# Nanobody mutations at the YunG interface

The nanobody covers a mixed surface of YunG: one face of a helix near the N-terminus, neighboring strands, and loops that carry acidic and hydrophobic side chains.

Target sequence: MKPSIDDVLKALQESWSLESTEEPENWTPSNPSRGQCGISSLIINDYFGGKLVLWKVFLRGEQVGFHYSNELPGGTPFDSTGDQFWESEELKEPSPFERPDKPPKNGAERYLNLSNLVRSKLENYRAEVKVST

Starting nanobody (VHH): ELQLVESGGGLVQAGGSLTVSCAASGFSLGLYTMGWSRQAPGKERELVAYIKSTGGTYYEDTVKGRFTISRDNAKNTLYLQMNSLKPEDTAMYYCARVLLRYKIADYWGQGTQVTVSG

Folding the sequences together gives this model.
């Protein structure tokens, strides 16, 4: 059974933690998507396909990093972690690309752990529906 | 299909209060950053408030302290409580799913008119 994009987004939001972020020094419970964009975009892609989108992140005109989002099949943009940024940060130069065939070089363990948590949340949602019937 | 439907606009005297509502269908609005924008005649649409999925809020300086954004996830509805209304608040008010960091919105409703007299 294929989950909806809302189901996967909810599972991500419930699973983000200090253990899944690549920016633990900037992560807070009130900004839980901070540092989660790389592995979250891979998980969205696992369930829905399409492309990844790479952005450059700027602060006061200086590039300070990168951001990942998704392009779903049919070309619809989706950004599960787009609310992570401080207002002074700017995203520029989106570049869609096909997901590489090989696993991520950095964050493979974080990706696998977050993916397992998302799967578990989705399974629990289905179990809750069955109990009510 | 995704839909946003605004309601609750009307005519109100300066200093008065009004709440506008936005009913969402096709998605769970509590998972997304949702916002209110307004457009006065002859002016560009401007984002006046938003609420993140985590509950964090933002207000434009001219409405801060007077407007309160909120939502009811069980009813899938977004609200804007507007107090101490001024003639300058007269505009068409729109709700939207907001891509945070700036004023681009993924989706807009049809709007509801708020008119402040006096």
């Amino acid at each position: 059974m294929k989950p909806s994009i809302d189901d996967v987004l909810k599972a991500l939001q419930e699973s983000w933690s200090l253990e899944s972020t690549e920016e633990p020094e900037n992560w807070t419970p009130s900004n839980p998507s901070r540092g989660q964009c790389g592995i979250s975009s891979l998980i969205i892609n696992d369930y829905f396909g399409g492309k990844l989108v790479l952005w450059k992140v700027f602060l006061r005109g200086e590039q300070v990093g990168f951001h990942y989002s998704n392009e779903l099949p049919g070309g619809t943009p989706f950004d599960s972690t787009g609310d992570q940024f401080w207002e002074s940060e700017e995203l520029k130069e989106p570049s869609p690309f096909e997901r590489p065939d090989k696993p991520p070089k950095n964050g493979a363990e974080r990706y696998l752990n977050l993916s397992n948590l998302v799967r578990s949340k989705l399974e629990n949602y289905r179990a809750e529906v069955k109990v009510s019937t | 299909e995704l839909q946003l439907v605004e309601s609750g606009g009307g005519l109100v005297q300066a200093g008065g209060s009004l709440t506008v509502s936005c009913a969402a269908s096709g998605f769970s609005l509590g998972l997304y950053t949702m916002g209110w924008s307004r457009q006065a005649p002859g002016k560009e649409r401007e984002l006046v408030a938003y609420i993140k999925s985590t509950g964090g809020t933002y207000y434009e300086d001219t409405v801060k302290g007077r407007f309160t954004i909120s939502r009811d996830n069980a009813k899938n509805t977004l609200y804007l409580q507007m107090n101490s209304l001024k003639p300058e608040d007269t505009a068409m008010y729109y709700c939207a799913r907001v891509l945070l960091r700036y004023k681009i919105a993924d989706y807009w409703g049809q709007g509801t008119q708020v008119t402040v007299s006096g």

Numbering runs sequentially along each chain and follows no antibody scheme. Each step mutates the reference, the best design so far, and is compared with it. All structures and outcomes here are computed predictions, not laboratory measurements.

## CDR1 and the target helix

Step 1 makes Y32H and T33N in CDR1, and predicted binding is greatly reduced. In the reference, binder Tyr32 hydrogen-bonds to target Asp6 and lies against Asp6, Leu9 and Phe78, while binder Thr33 only grazes target Asp83. The variant cannot be placed reliably, and the effects of its mutations cannot be separated.

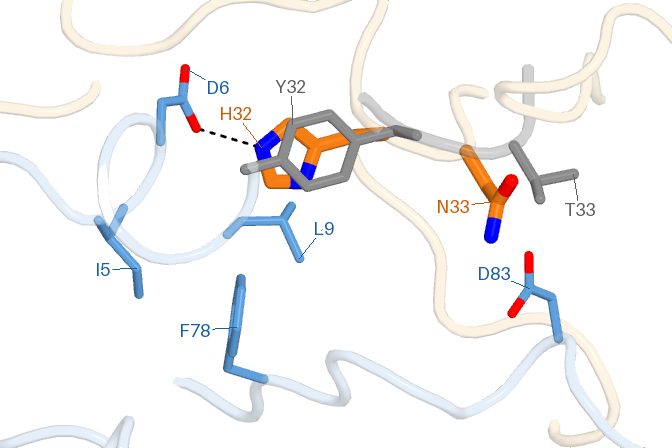
Y32H and T33N near target Asp6, Leu9, Phe78 and Asp83, with old side chains gray, new ones orange and target residues blue. Here and below, any dashes link polar atoms that lie close in one sampled model; the text goes by what most predictions agree on, which may be fewer bonds.

Step 2 tests Y32F alone, which sharply reduces predicted binding. Phenylalanine keeps the aromatic ring but lacks the hydroxyl that bonds to target Asp6. No dependable pose emerges, suggesting that this hydrogen bond helps anchor CDR1 on the helix.

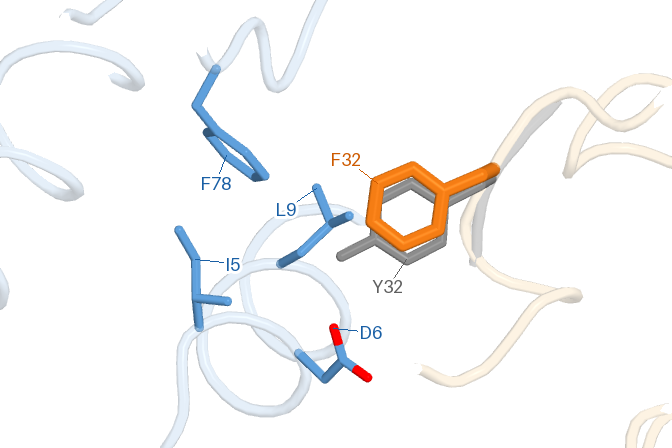
Y32F beside target Ile5, Asp6, Leu9 and Phe78.

In step 3, Y32F is paired with L99D in CDR3, and predicted binding is again much reduced. Binder Leu99 originally brushes target Asp79, where an aspartate could be repelled. However, the variant's placement is uncertain, and Y32F suffices for a large loss.

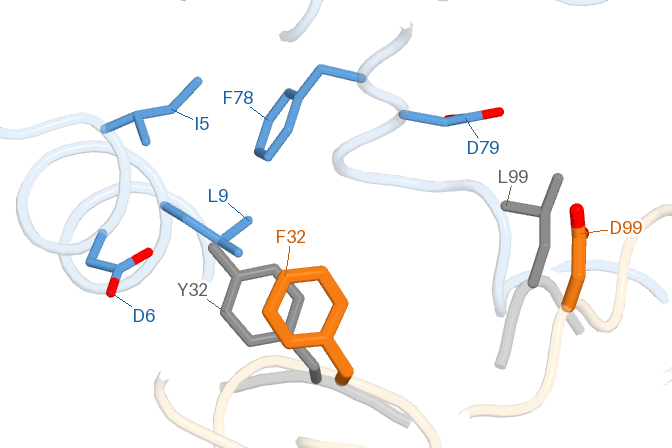
Y32F and L99D with target Asp6, Leu9, Phe78 and Asp79.

## CDR2, CDR3 and the acidic loop

Step 4 introduces R101Y in CDR3, and predicted binding is reduced. Binder Arg101 rests against target Phe85 and Leu91. Tyrosine keeps these neighbors, reaches Glu89 and Glu90, and hydrogen-bonds to the Glu89 backbone. Elsewhere, binder Tyr58 loses its packing with target Glu87, so accommodating the ring may cost some of the wider fit.

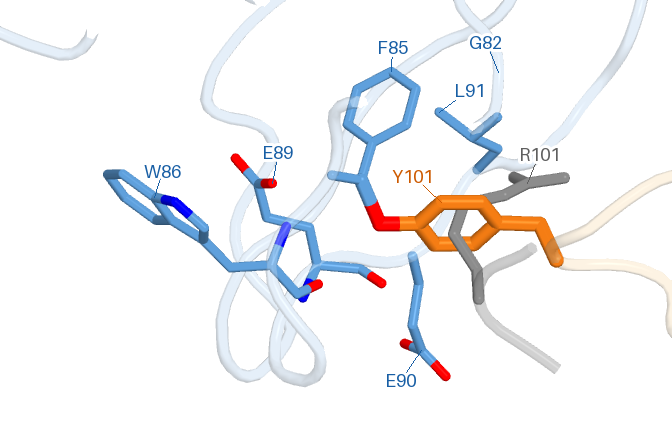
R101Y among target Phe85, Glu89, Glu90 and Leu91.

With S53E in CDR2, step 5 shows strongly reduced predicted binding. Binder Ser53 makes only glancing contact with target Gln13 and Asp83, and the variant has no trustworthy pose. Glutamate may be too long for the space, or unwelcome beside an aspartate.

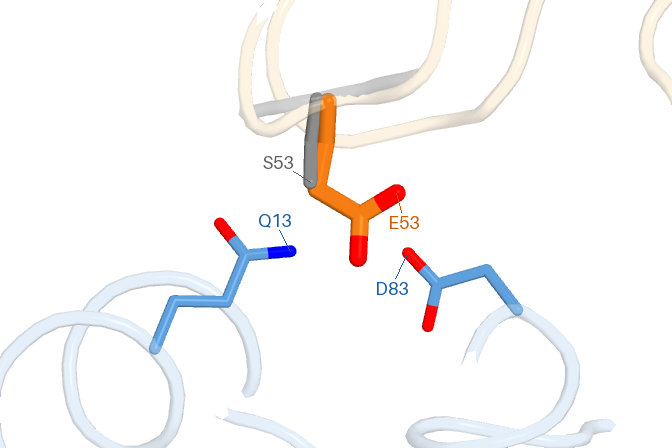
S53E, laid onto the earlier design's pose, near target Gln13 and Asp83.

Step 6 combines Y32F with L100Y in CDR3, greatly reducing predicted binding. Binder Leu100 normally leans on target Asp83, but the new contacts cannot be assigned. Because the binder's Tyr32 hydroxyl is also missing, this says little about tyrosine at position 100.

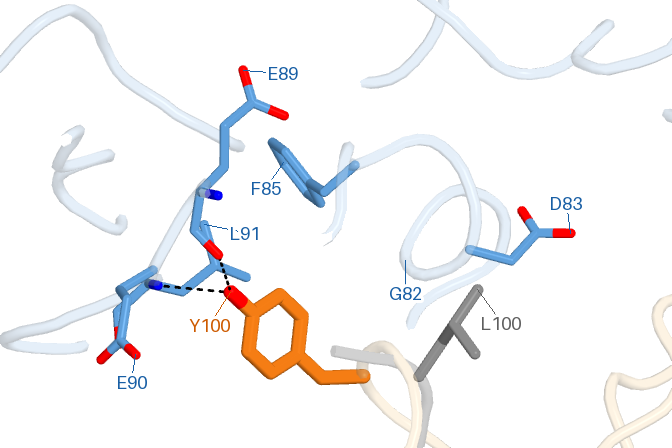
L100Y with target Asp83, Phe85 and Leu91.

Y32V and R101Q, in step 7, leave predicted binding heavily reduced. Valine lacks both the ring and the hydroxyl that meet the target helix, which could explain the unsettled pose. What glutamine does near target Phe85 and Leu91 remains unknown.

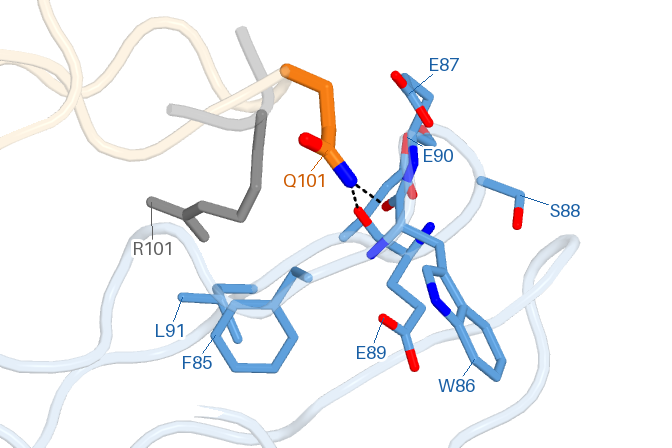
R101Q near target Phe85, Glu87, Glu90 and Leu91.

Step 8 places Y50R and T54K in CDR2, and predicted binding is reduced. Binder Arg50 forms a salt bridge with target Glu87 in place of the tyrosine's hydrogen bond, while binder Lys54 meets target Pro32 as threonine does. These contacts do not explain the decline.

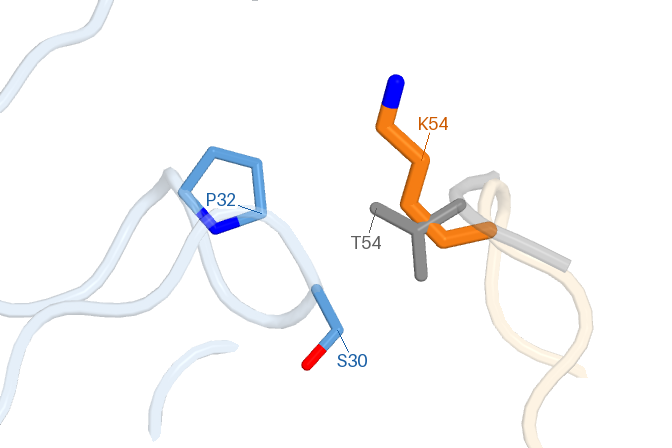
T54K beside target Ser30 and Pro32.

Step 9 joins S53Y in CDR2 to K103Y in CDR3; predicted binding is severely reduced, and the pose is unresolved. Binder Lys103 has no lasting target contact to lose. Crowding at binder position 53, near target Gln13 and Asp83, would fit both this result and S53E, though S53Y is not tested alone.

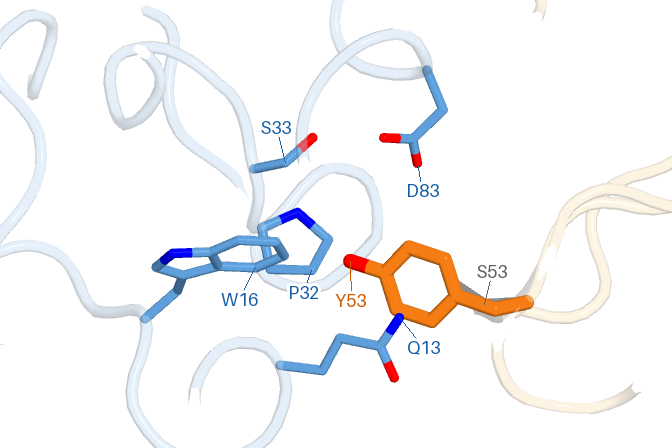
S53Y among target Gln13, Trp16, Pro32 and Asp83.

## Contacts around target Asp6 and Glu87

Step 10 applies S28I in CDR1 and Y58R in CDR2 to the starting design, and predicted binding is improved. Binder Ile28 retains the backbone hydrogen bond to target Asp6 and adds packing against it. Binder Arg58 stays against target Glu87 and gains a salt bridge. Either change could help, and both enter the reference.

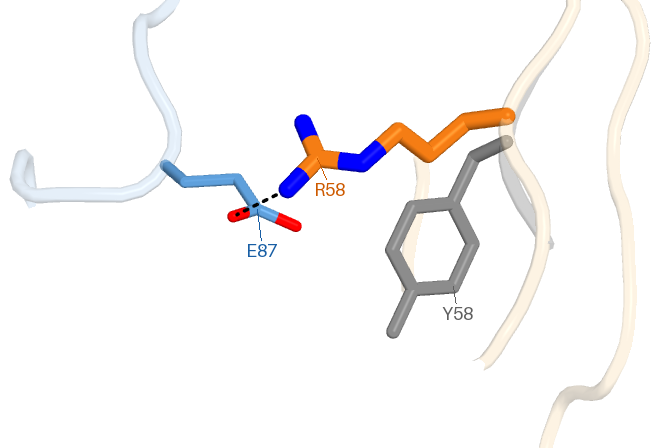
Y58R next to target Glu87.

L31I in CDR1 and K52S in CDR2 make up step 11, which greatly reduces predicted binding. Binder Leu31 nestles against target Asp6, Leu9 and Lys10, with a backbone hydrogen bond to Gln13. Binder Lys52 lies along target Asp83 and bonds to its backbone. The variant cannot be positioned with confidence: isoleucine's branching may fit the helix poorly, or serine may be too short to reach the loop.

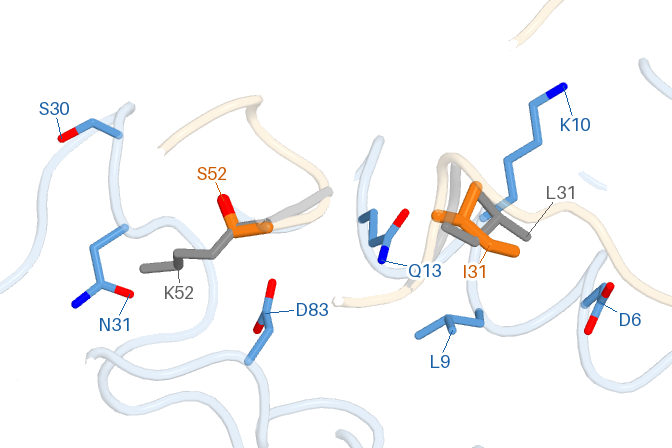
L31I and K52S with target Asp6, Leu9, Lys10, Gln13 and Asp83.

Step 12 couples the reversion R58Y with I104E in CDR3 and improves predicted binding. The salt bridge to target Glu87 disappears, and binder Tyr58 only skims that residue. Neither isoleucine nor glutamate at binder position 104 engages the target consistently, so the contacts leave the gain unexplained. The reference now carries S28I and I104E.

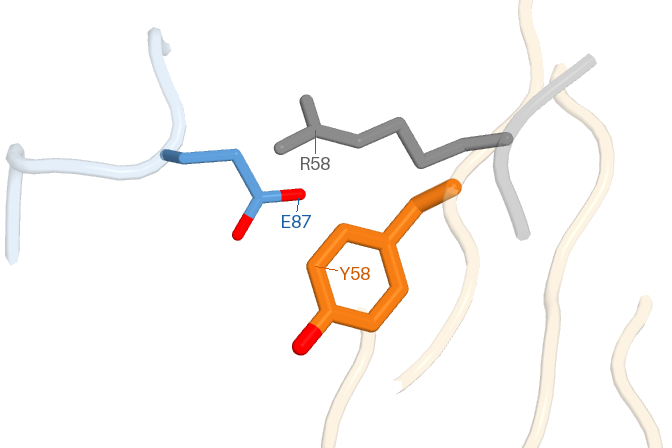
R58Y next to target Glu87.

After Y32Q and Y58K in step 13, predicted binding is sharply reduced. Binder Gln32 loses the tyrosine's hold on target Asp6 and Phe78 and scarcely reaches Leu9. Target Glu87 gains a salt bridge from binder Lys58 but loses its hydrogen bond from Tyr50. Binder Tyr102 newly bonds to target Asp79 and meets Leu91. The gains apparently cannot offset the losses, among which the helix contacts probably matter most.

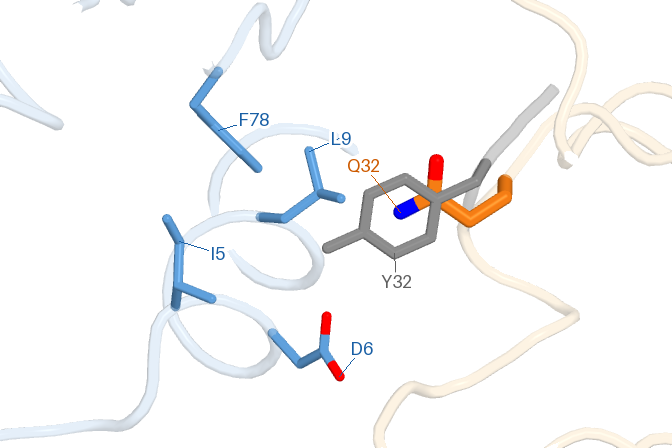
Y32Q beside target Ile5, Asp6, Leu9 and Phe78.

## CDR3 and the strand face

Step 14 makes R101T in CDR3, and predicted binding is greatly improved. Binder Arg101 contacts target Leu91 in the reference; threonine keeps that contact, adds Trp55 and hydrogen-bonds to Asp79. Binder Tyr102 gains a hydrogen bond to target Ser69 and packing with Pro77, although binder Tyr50 loses its bond to target Glu87. A short polar side chain may let CDR3 settle closer than arginine or tyrosine allows. R101T joins the reference.

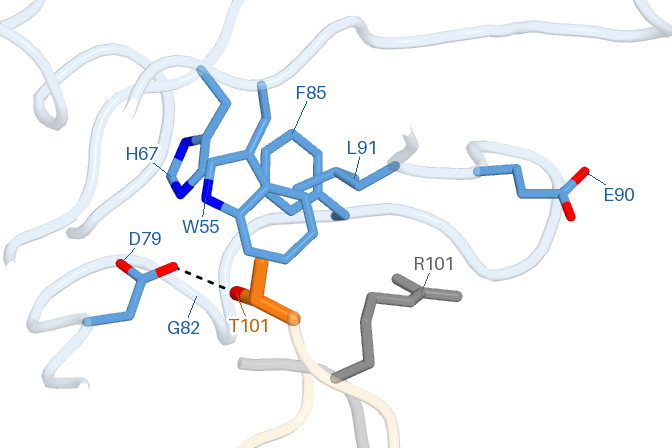
R101T among target Trp55, Asp79, Phe85 and Leu91.

In step 15, L31Y in CDR1 and Y102F in CDR3 strongly reduce predicted binding. Binder Tyr31 preserves leucine's helix contacts. Binder Phe102 still meets target Trp55 and Pro77 but cannot bond to Ser69, and binder Leu99 loses its packing with target Pro77. The missing hydroxyl is a plausible cause, though extra bulk at binder position 31 may contribute.

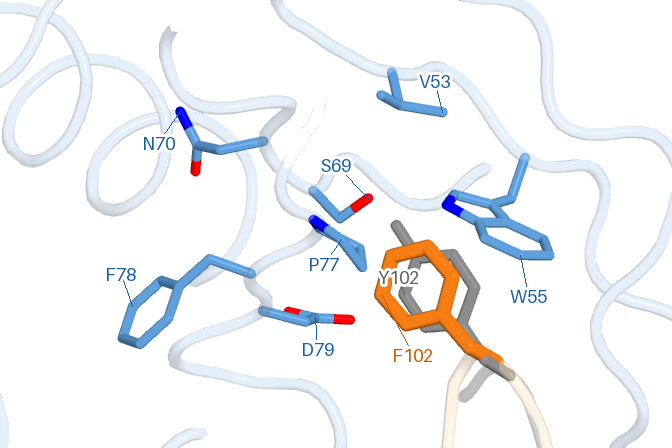
Y102F with target Trp55, Ser69 and Pro77.

Step 16 introduces T33K in CDR1, leaving predicted binding much reduced. Lysine, like threonine, hardly contacts target Asp83. Binder Tyr32 regains target Phe78, and binder Tyr50 regains target Glu87. In CDR3, however, Thr101 loses its bond to target Asp79, and Tyr102 loses target Ser69 and Pro77. The longer, charged side chain seems to disturb CDR3 indirectly.

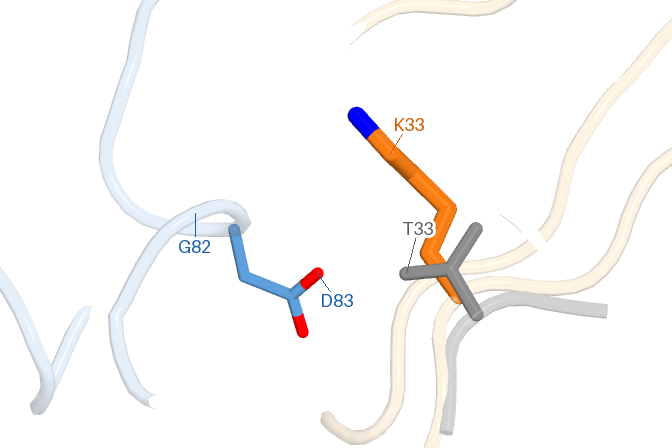
T33K near target Gly82 and Asp83.

Step 17 pairs F27W in CDR1 with Y102I in CDR3, and predicted binding is greatly reduced. Either ring at binder position 27 merely grazes target Asp6. Binder Ile102 keeps target Trp55 but gives up Pro77 and the Ser69 hydrogen bond. Those losses are the likelier cause, although neither mutation is isolated.

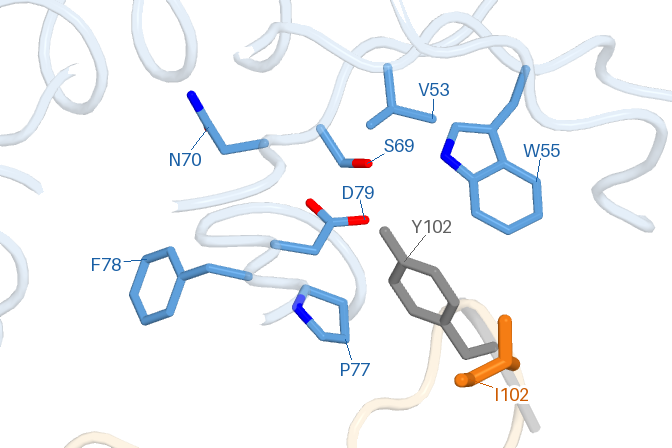
Y102I with target Trp55, Ser69 and Pro77.

## The interface as a whole

The best design is the reference from step 14, carrying S28I, R101T and I104E. Its interface is modelled with confidence, and its predicted binding is greatly improved over the start.

Final sequence: ELQLVESGGGLVQAGGSLTVSCAASGFILGLYTMGWSRQAPGKERELVAYIKSTGGTYYEDTVKGRFTISRDNAKNTLYLQMNSLKPEDTAMYYCARVLLTYKEADYWGQGTQVTVSG

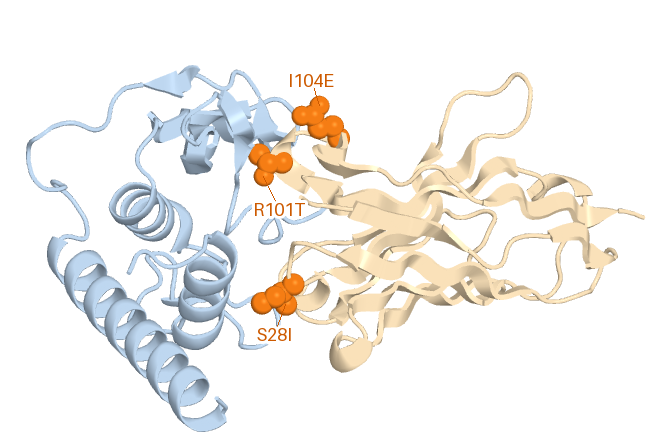
The final complex, with the target pale blue, the binder pale orange and the side chains changed by S28I, R101T and I104E as orange spheres.

On the target helix, the predictions favor binder Tyr32, whose ring covers target Leu9 and whose hydroxyl bonds to Asp6. The binder's aliphatic Ile28 and Leu31 add packing and backbone hydrogen bonds, though neither is tested alone. Along the target loops, binder Lys52 and Leu100 meet target Asp83, and binder Thr54 meets target Pro32.

On the strand face, they favor a small hydrogen-bonding residue, binder Thr101, among target Trp55, Asp79 and Leu91. Beside it, binder Tyr102 offers a hydroxyl to target Ser69 and a ring to Trp55 and Pro77, with binder Leu99 also covering that proline.

The predictions argue against removing the hydroxyl at binder position 32 and probably at 102, against enlarging Ser53, and against lysine at 33 or tyrosine at 101. Extra positive charge facing target Glu87 brings no consistent predicted benefit, so side-chain fit and well-placed hydrogen bonds appear to matter more than added salt bridges.